Mutating a minibinder against fructose PTS transporter subunit IIA

The target was fructose PTS transporter subunit IIA from Coprobacillaceae.

Target sequence: MYLADKECVVFDIPDTTKDNVIKTLISKLDKVGCISNVEEFYKNVLDREEICATAIGNEMGLPHGKTSNVLRPSICFGRLLNPVIWNEKTGEKVKYVILIAVPEKSSSDIHMKIISSLARKLMHTEYRNILLSGTQEEVFDFLNATVEI

Starting minibinder: MKEEKKIKEKVIDLLEEIKELAGKDVNPKRLFKFVVRMFKEDFDISDELRKWLYKRMEEAEEEFQ

The predicted pose of the binder on its target:
């Protein structure tokens, strides 16, 4: 079982709004059986984005949802065709996005590990370059090497 | 308690990583703040841990003035 399924490594996403990018990524997670209720999970992710937008520099967005509608810990990566405004208050844009989906009752160890391990890797330019310009296989391997589940 | 000890350990590890990266072409401070926010939102943490985390965020900001 993979943290990121191959169908959840998506390139050339043409969406032009944050809401539609997130919807596209959720649809990929739904397709591989990670999500039990798409509309409720979508609302959960957007509600968290409304509190604090997840643009974190270097054109990265890290939207996150933790609900009972997530059936297993999972990640969906999206490389956008064009930069999209991710923080409406500042105008900050992103070009690649990692949606993090966690079950409400997941092991706290797994949840902590996903968040901290991903952040540590993303601090390094070499690893960010894989997300920016790597092949689907390279991105898939990178994401799944981050946390074994 | 056990959970909060693990949170502290992860945060300390990240701060050490940030210090190693200081002066390189990275923006680790925002990733650190993202992790701290997720820990505060997704886990039921004590007021003591919240204050401790705040001090760690101040430390990270000083490293990347």
């Amino acid at each position: 079982m993979y943290l990121a399924d191959k169908e959840c490594v998506v390139f050339d996403i043409p969406d032009t709004t944050k809401d539609n990018v997130i919807k596209t990524l959720i649809s990929k997670l739904d397709k591989v059986g990670c999500i039990s209720n798409v509309e409720e999970f979508y609302k959960n992710v957007l509600d968290r984005e409304e509190i604090c937008a997840t643009a974190i520099g270097n054109e990265m967005g890290l939207p996150h949802g933790k609900t009972s509608n997530v059936l297993r810990p999972s990640i969906c990566f999206g490389r956008l065709l064009n930069p999209v405004i991710w923080n409406e208050k500042t105008g900050e844009k992103v070009k690649y996005v990692i949606l993090i989906a966690v079950p409400e009752k997941s092991s706290s160890d797994i949840h902590m590990k996903i968040i901290s391990s991903l952040a540590r890797k993303l601090m390094h330019t070499e690893y960010r370059n894989i997300l920016l310009s790597g092949t689907q296989e390279e991105v898939f391997d990178f994401l799944n090497a981050t946390v074994e589940i | 308690m056990k959970e909060e000890k693990k949170i502290k350990e992860k945060v300390i590890d990240l701060l050490e990583e940030i210090k190693e990266l200081a002066g390189k072409d990275v923006n680790p401070k925002r990733l650190f703040k993202f992790v701290v926010r997720m820990f505060k939102e997704d886990f039921d943490i004590s007021d003591e841990l919240r204050k401790w985390l705040y001090k760690r965020m101040e430390e990270a900001e000083e490293e990347f003035q």

All structures and binding effects here were predicted by a model, and experiments might show otherwise.

The first mutant was Asp13→Thr/Asp25→Tyr. Binder Asp13, in helix 1, only grazed target Arg120, and Asp25, in the following loop, grazed target Thr125. Predicted affinity for the target fell relative to the starting design, which was kept. Thr13 stayed at the fringe, and Tyr25 merely brushed target Met123, His124 and Thr125. Binder Val26 gained contact with target Arg128, but binder Glu17 lost its hydrogen bond to target His124, which may have cost more.

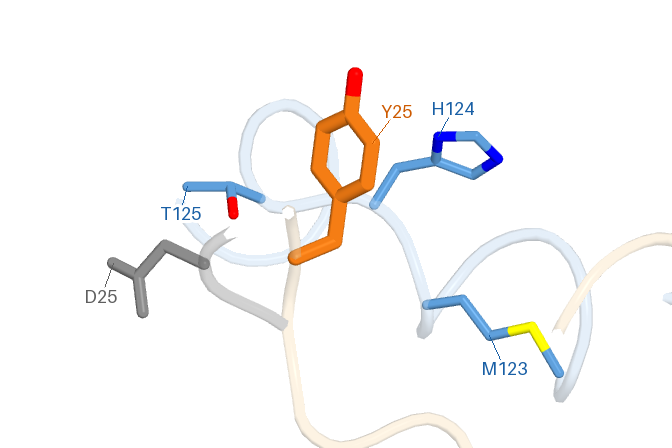
Asp25→Tyr, with the old side chain in gray, the new one in orange, and target Met123, His124 and Thr125 in blue. Throughout, dashed lines are the polar contacts of just the one model drawn; a bond that most other predictions lack is treated as absent in the text.

Val35→Ile enlarged a helix 2 residue that rested against target Ile115. By the model's reckoning, this mutant was a weaker binder than the starting design. Ile35 reached target Ala119 as well as Ile115, but binder Lys6 and Pro28 lost their packing against target Asp109 and Met123, and the hydrogen bond to target His124 disappeared. The extra methyl group probably nudged the binder out of place.

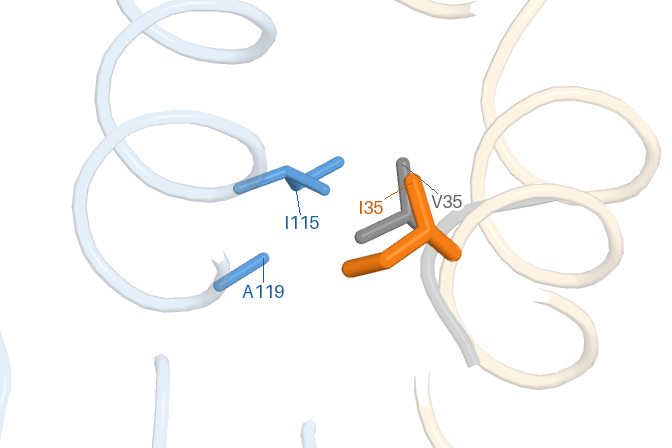
Val35→Ile beside target Ile115 and Ala119.

Leu31→Val shortened a helix 2 side chain nestled among target Ile56, Ala119, Leu122 and Met123. The thing to know about this mutation was that it left the predicted interaction about the same, and it was not adopted. Val31 kept only target Ala119 and Met123, and binder Lys6 lost its packing against target Asp109. A smaller hydrophobic residue apparently covered enough of this patch.

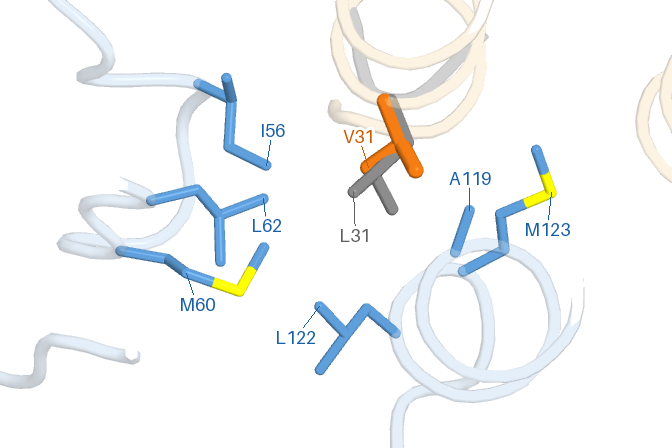
Leu31→Val among target Ile56, Ala119, Leu122 and Met123.

Phe43→Gln replaced a ring, in the loop after helix 2, that lay against target Ser108, His111 and Met112. The Gln43 form was predicted to grip the target far less tightly than the starting design. The model could not place it reliably, so its contacts were unknown. A polar amide was probably a poor substitute for a broad nonpolar ring against histidine and methionine.

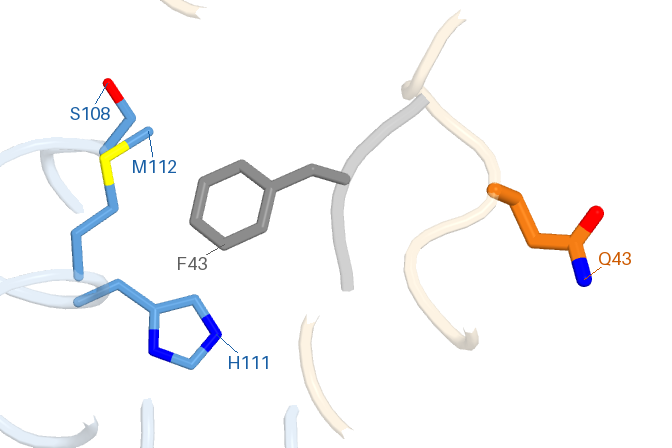
Phe43→Gln laid onto the earlier design's pose, with target Ser108, His111 and Met112.

Glu17→Phe/Glu41→Asp changed an acidic residue in each interface helix. Binder Glu17 had a salt bridge to target Arg120, a hydrogen bond to His124 and contact with Met123, while binder Glu41 paired with target Arg48. Computed binding with these mutations worsened sharply against the starting design, and no dependable bound structure emerged. Phenylalanine could not supply glutamate's polar bonds, and aspartate may have been too short for its partner, but the two effects were not separated.

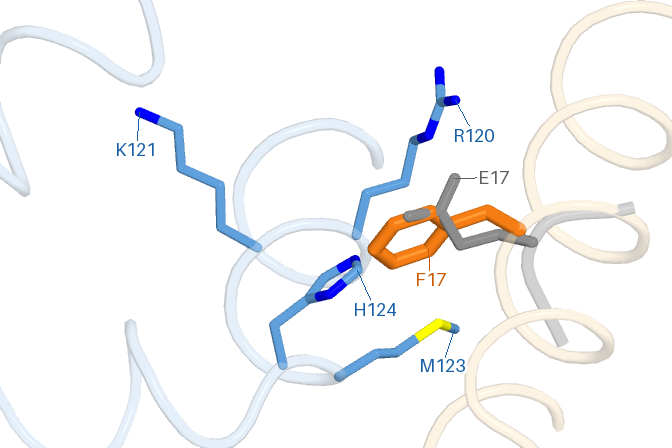
Glu17→Phe laid onto the earlier design's pose, with target Arg120, Lys121, Met123 and His124.

Glu17→Ile changed only the helix 1 glutamate that engaged target Arg120, Met123 and His124. For this mutant, predicted affinity dropped far below that of the starting design. Its position on the target was uncertain. Since both hydrophobic replacements had fared badly, this one with no accompanying mutation, the carboxylate's bonds to the target's arginine and histidine seemed important.

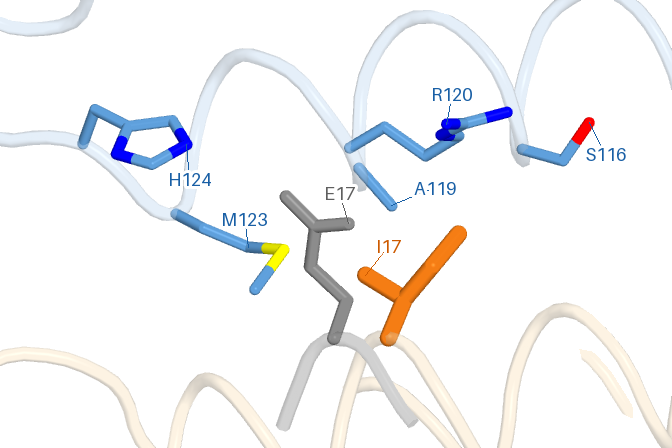
Glu17→Ile near target Arg120, Met123 and His124.

In Lys6→Met/Met38→Leu, the helix 1 lysine had touched target Asp109 and Met112, forming a salt bridge with the former, and the helix 2 methionine had lain against target His64 and Ile115. The model judged this mutant about as good a binder as the starting design, which stayed in place. Both new side chains kept the old packing partners. The salt bridge vanished at no evident cost, perhaps because water-exposed charge pairs often contribute little.

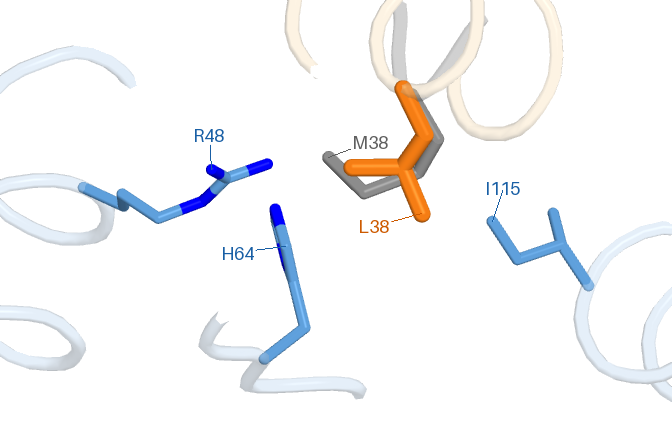
Met38→Leu with target Arg48, His64 and Ile115.

Leu14→Val/Phe32→Ala trimmed a helix 1 leucine that leaned on target Arg120 and a helix 2 phenylalanine that skimmed target Met123. The main finding was that the pair weakened the predicted interaction compared with the starting design. No trustworthy arrangement of the complex was obtained. Removing so much hydrophobic bulk may have loosened the binder's own core as well as the interface, though neither mutation was tested alone.

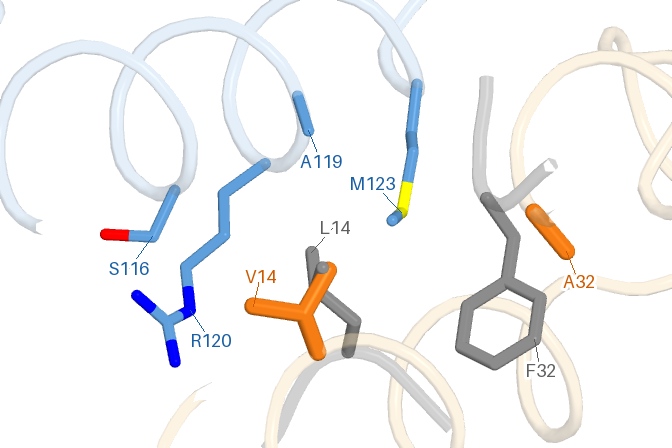
Leu14→Val/Phe32→Ala with target Ser116, Ala119, Arg120 and Met123.

Leu14→Phe/Met38→Tyr put aromatic rings where the binder's leucine had met target Arg120 and its methionine had met target His64 and Ile115. This form was expected to hold the target much less tightly than the starting design. The model settled on no clear binding geometry, so contacts could not explain the loss. Crowding by either rigid ring was one possibility.

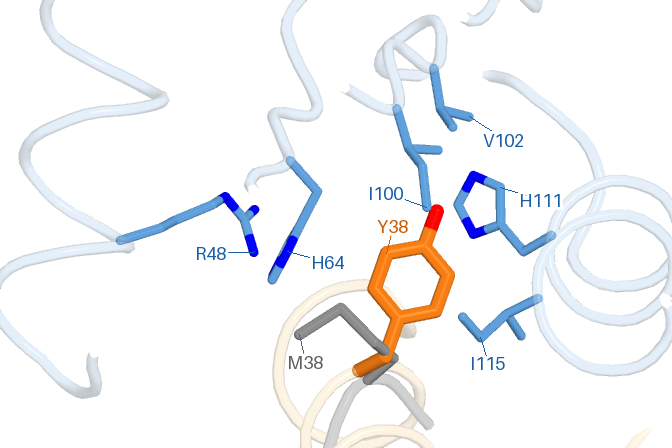
Met38→Tyr among target Arg48, His64, His111 and Ile115.

Glu3→Met/Arg37→Asn altered binder Glu3, in helix 1, which hydrogen-bonded to target Ser108 and touched Ser108 and Met112, and binder Arg37, in helix 2, which lay against target Cys52. Predicted binding held about steady, and the starting design remained the best so far. Met3 kept only the contact with target Met112, and Asn37 scarcely reached target Cys52. The lost interactions therefore appeared to matter little.

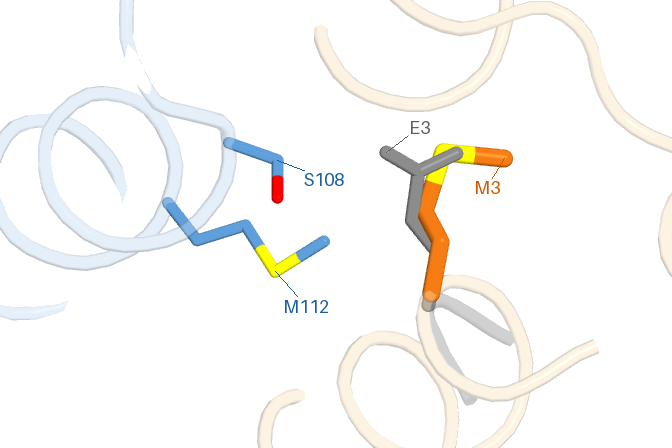
Glu3→Met beside target Ser108 and Met112.

Asn27→Val/Phe34→Trp changed two helix 2 residues. Binder Asn27 had no lasting contact with the target, and Phe34 rested on target Leu62. For this mutant, predicted affinity rose greatly over the starting design, and it became the best design so far. Trp34 hydrogen-bonded to the backbone of target Leu62 and packed against Leu62, Ile100, Ile115 and Ala119. Binder Val27 settled against target Gly57 and Arg128, and binder Asp25 gained a salt bridge to that arginine. The indole likely filled a hydrophobic hollow more completely while offering an NH group that phenylalanine lacks. Both mutations added contacts, however, so neither could take the credit alone.

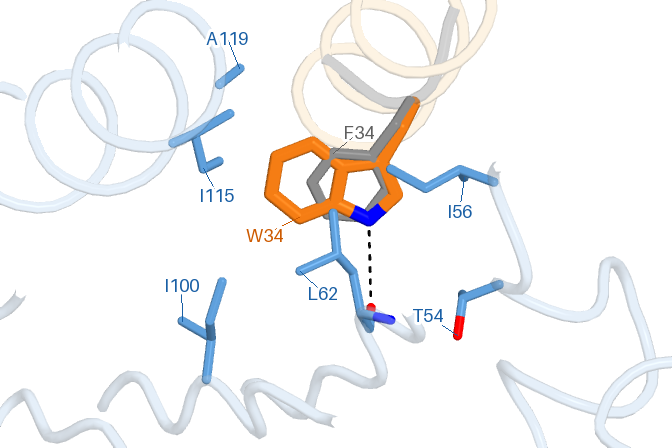
Phe34→Trp among target Leu62, Ile100, Ile115 and Ala119.

Val35→Ala, made with Val27 and Trp34 in place, shrank the helix 2 residue that sat against target Ile115. By the model's estimate, this mutant was a stronger binder than the best design so far, and it was carried forward. Ala35 only brushed target Ile115 and Ala119, and binder Leu14 took over from Leu31 in packing against target Ala119. Together with the earlier isoleucine result, this suggested that a small side chain here let the surrounding residues seat better.

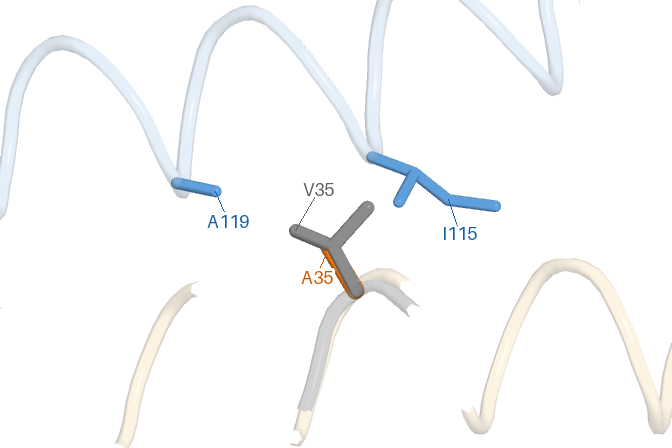
Val35→Ala facing target Ile115 and Ala119.

Phe39→Gly removed a helix 2 ring that by then contacted both Met112 and Ile115 of the target. The point to note was that it greatly weakened the modelled interaction relative to the best design so far, and it was dropped. The bound arrangement could not be determined with confidence. Glycine probably left a hydrophobic gap, and its flexibility may also have destabilized the helix.

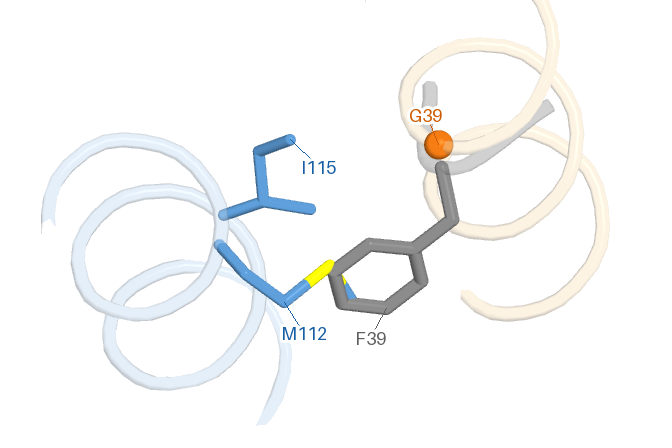
Phe39→Gly beside target Met112 and Ile115.

Pro28→Arg/Met38→Leu replaced a proline near the start of helix 2, which touched target Met123, and the methionine lying against target His64 and Ile115. This form was predicted to grip the target more tightly than the best design so far, and both mutations were kept. Arg28 still packed against target Met123 and added a hydrogen bond to its backbone, while Leu38 kept methionine's partners. That bond was a plausible source of the gain, since Leu38 had earlier been part of a neutral pair, but Arg28 was never tested alone.

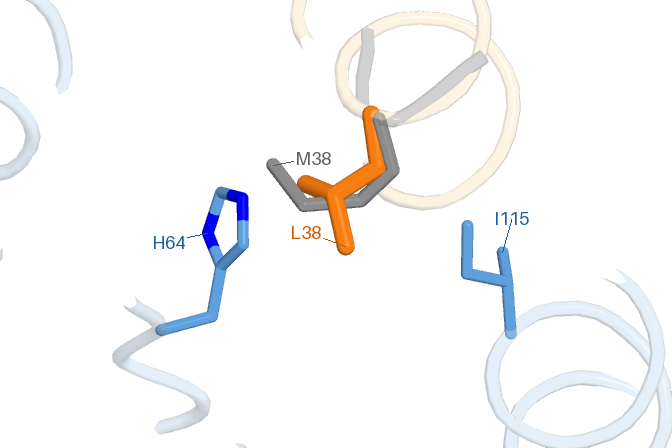
Met38→Leu against target His64 and Ile115.

Ala35→Val restored the original residue where the binder's alanine lightly touched target Ile115 and Ala119. Computed binding with valine worsened against the best design so far, so alanine stayed. Val35 regained firm contact with target Ile115, but binder Glu17 and Leu21 both lost their packing against target Met123. As with isoleucine, extra bulk here seemed to buy local contact at the expense of the fit elsewhere.

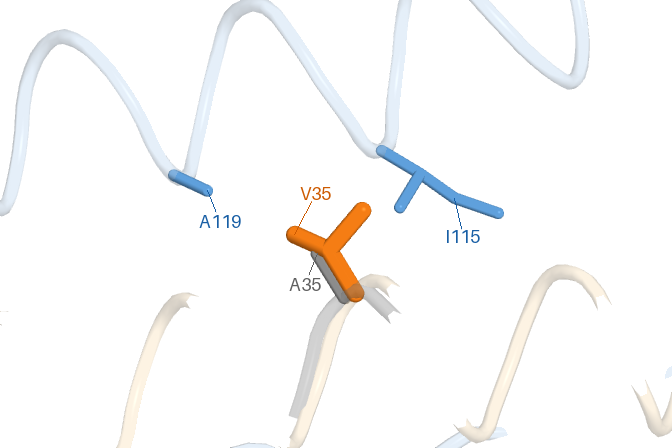
Ala35→Val facing target Ile115 and Ala119.

Val27→Asn/Arg28→Tyr changed neighbors in helix 2. The valine lay against target Gly57 and Arg128, and the arginine touched target Met123 and hydrogen-bonded to its backbone. Predicted affinity fell steeply relative to the best design so far, and the mutant was discarded. Asn27 touched target Asn58 instead, and Tyr28 stayed on target Met123 without the hydrogen bond. Binder Leu14 lost contact with target Met123, while binder Phe43 gained target Ile115. Losing the valine's packing, the arginine's bond or both probably caused the drop.

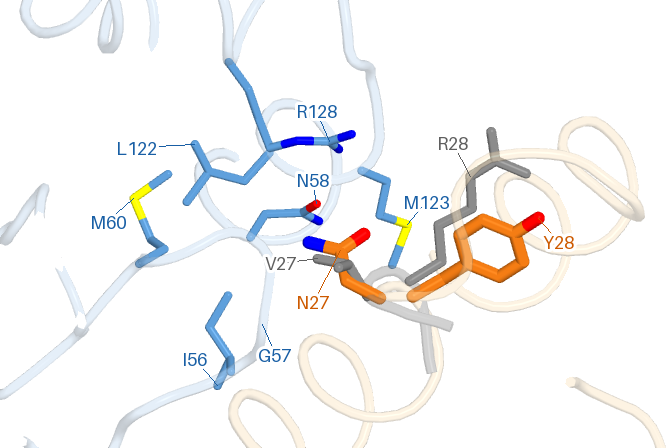
Val27→Asn/Arg28→Tyr near target Gly57, Asn58, Met123 and Arg128.

Glu3→Met/Asp13→Leu removed two charges from helix 1. Binder Glu3 touched target Ser108 and Met112 and hydrogen-bonded to the serine, whereas Asp13 had no persistent target contact. The model rated this mutant about as good a binder as the best design so far, and it was not adopted. Met3 again kept only target Met112, and Leu13 found no partner. Both positions seemed too peripheral for these changes to matter.

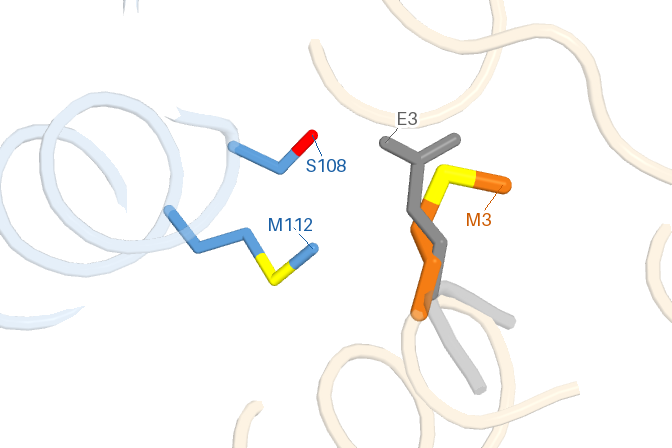
Glu3→Met with target Ser108 and Met112.

The best design overall carried Asn27→Val/Pro28→Arg/Phe34→Trp/Val35→Ala/Met38→Leu. It was predicted to bind far better than the starting design, and its interface was modelled with confidence.

Final sequence: MKEEKKIKEKVIDLLEEIKELAGKDVVRKRLFKWAVRLFKEDFDISDELRKWLYKRMEEAEEEFQ

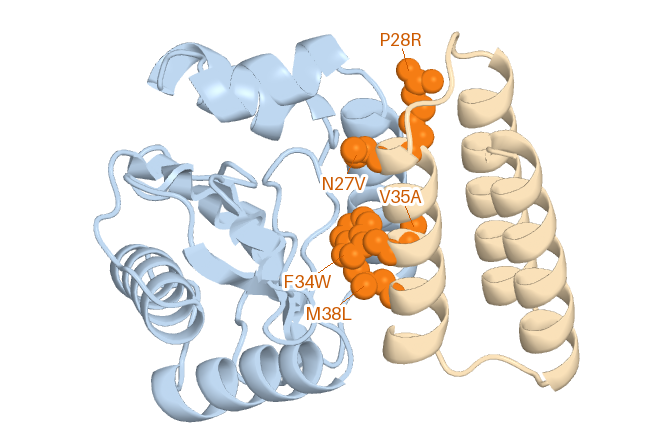
The whole final complex, with the target in pale blue, the binder in pale orange and the side chains that differ from the start as orange spheres.

The predictions favored a binder whose helix 2 covered the hydrophobic surface around target Leu62, Ile100, Ile115 and Ala119, with a large tryptophan at binder position 34 and a small alanine at 35. They also favored valine at 27, against target Gly57 and Arg128, and arginine at 28, reaching the backbone of target Met123. Of these, only the alanine was tested on its own. Binder Phe39 and Phe43 appeared to be needed as nonpolar cover for target Met112, and binder Glu17 as an acidic partner for target Arg120 and His124.

Binder positions 3, 6 and 37 tolerated the replacements tried, position 31 accepted leucine or valine, and position 38 accepted methionine or leucine. The predictions argued against valine or isoleucine at 35, a hydrophobic residue at 17, and loss of the ring at 39 or 43. With less certainty, because the mutations came in pairs, they also favored keeping binder Leu14, Asp25 and Phe32 and avoiding tyrosine at 28 and 38.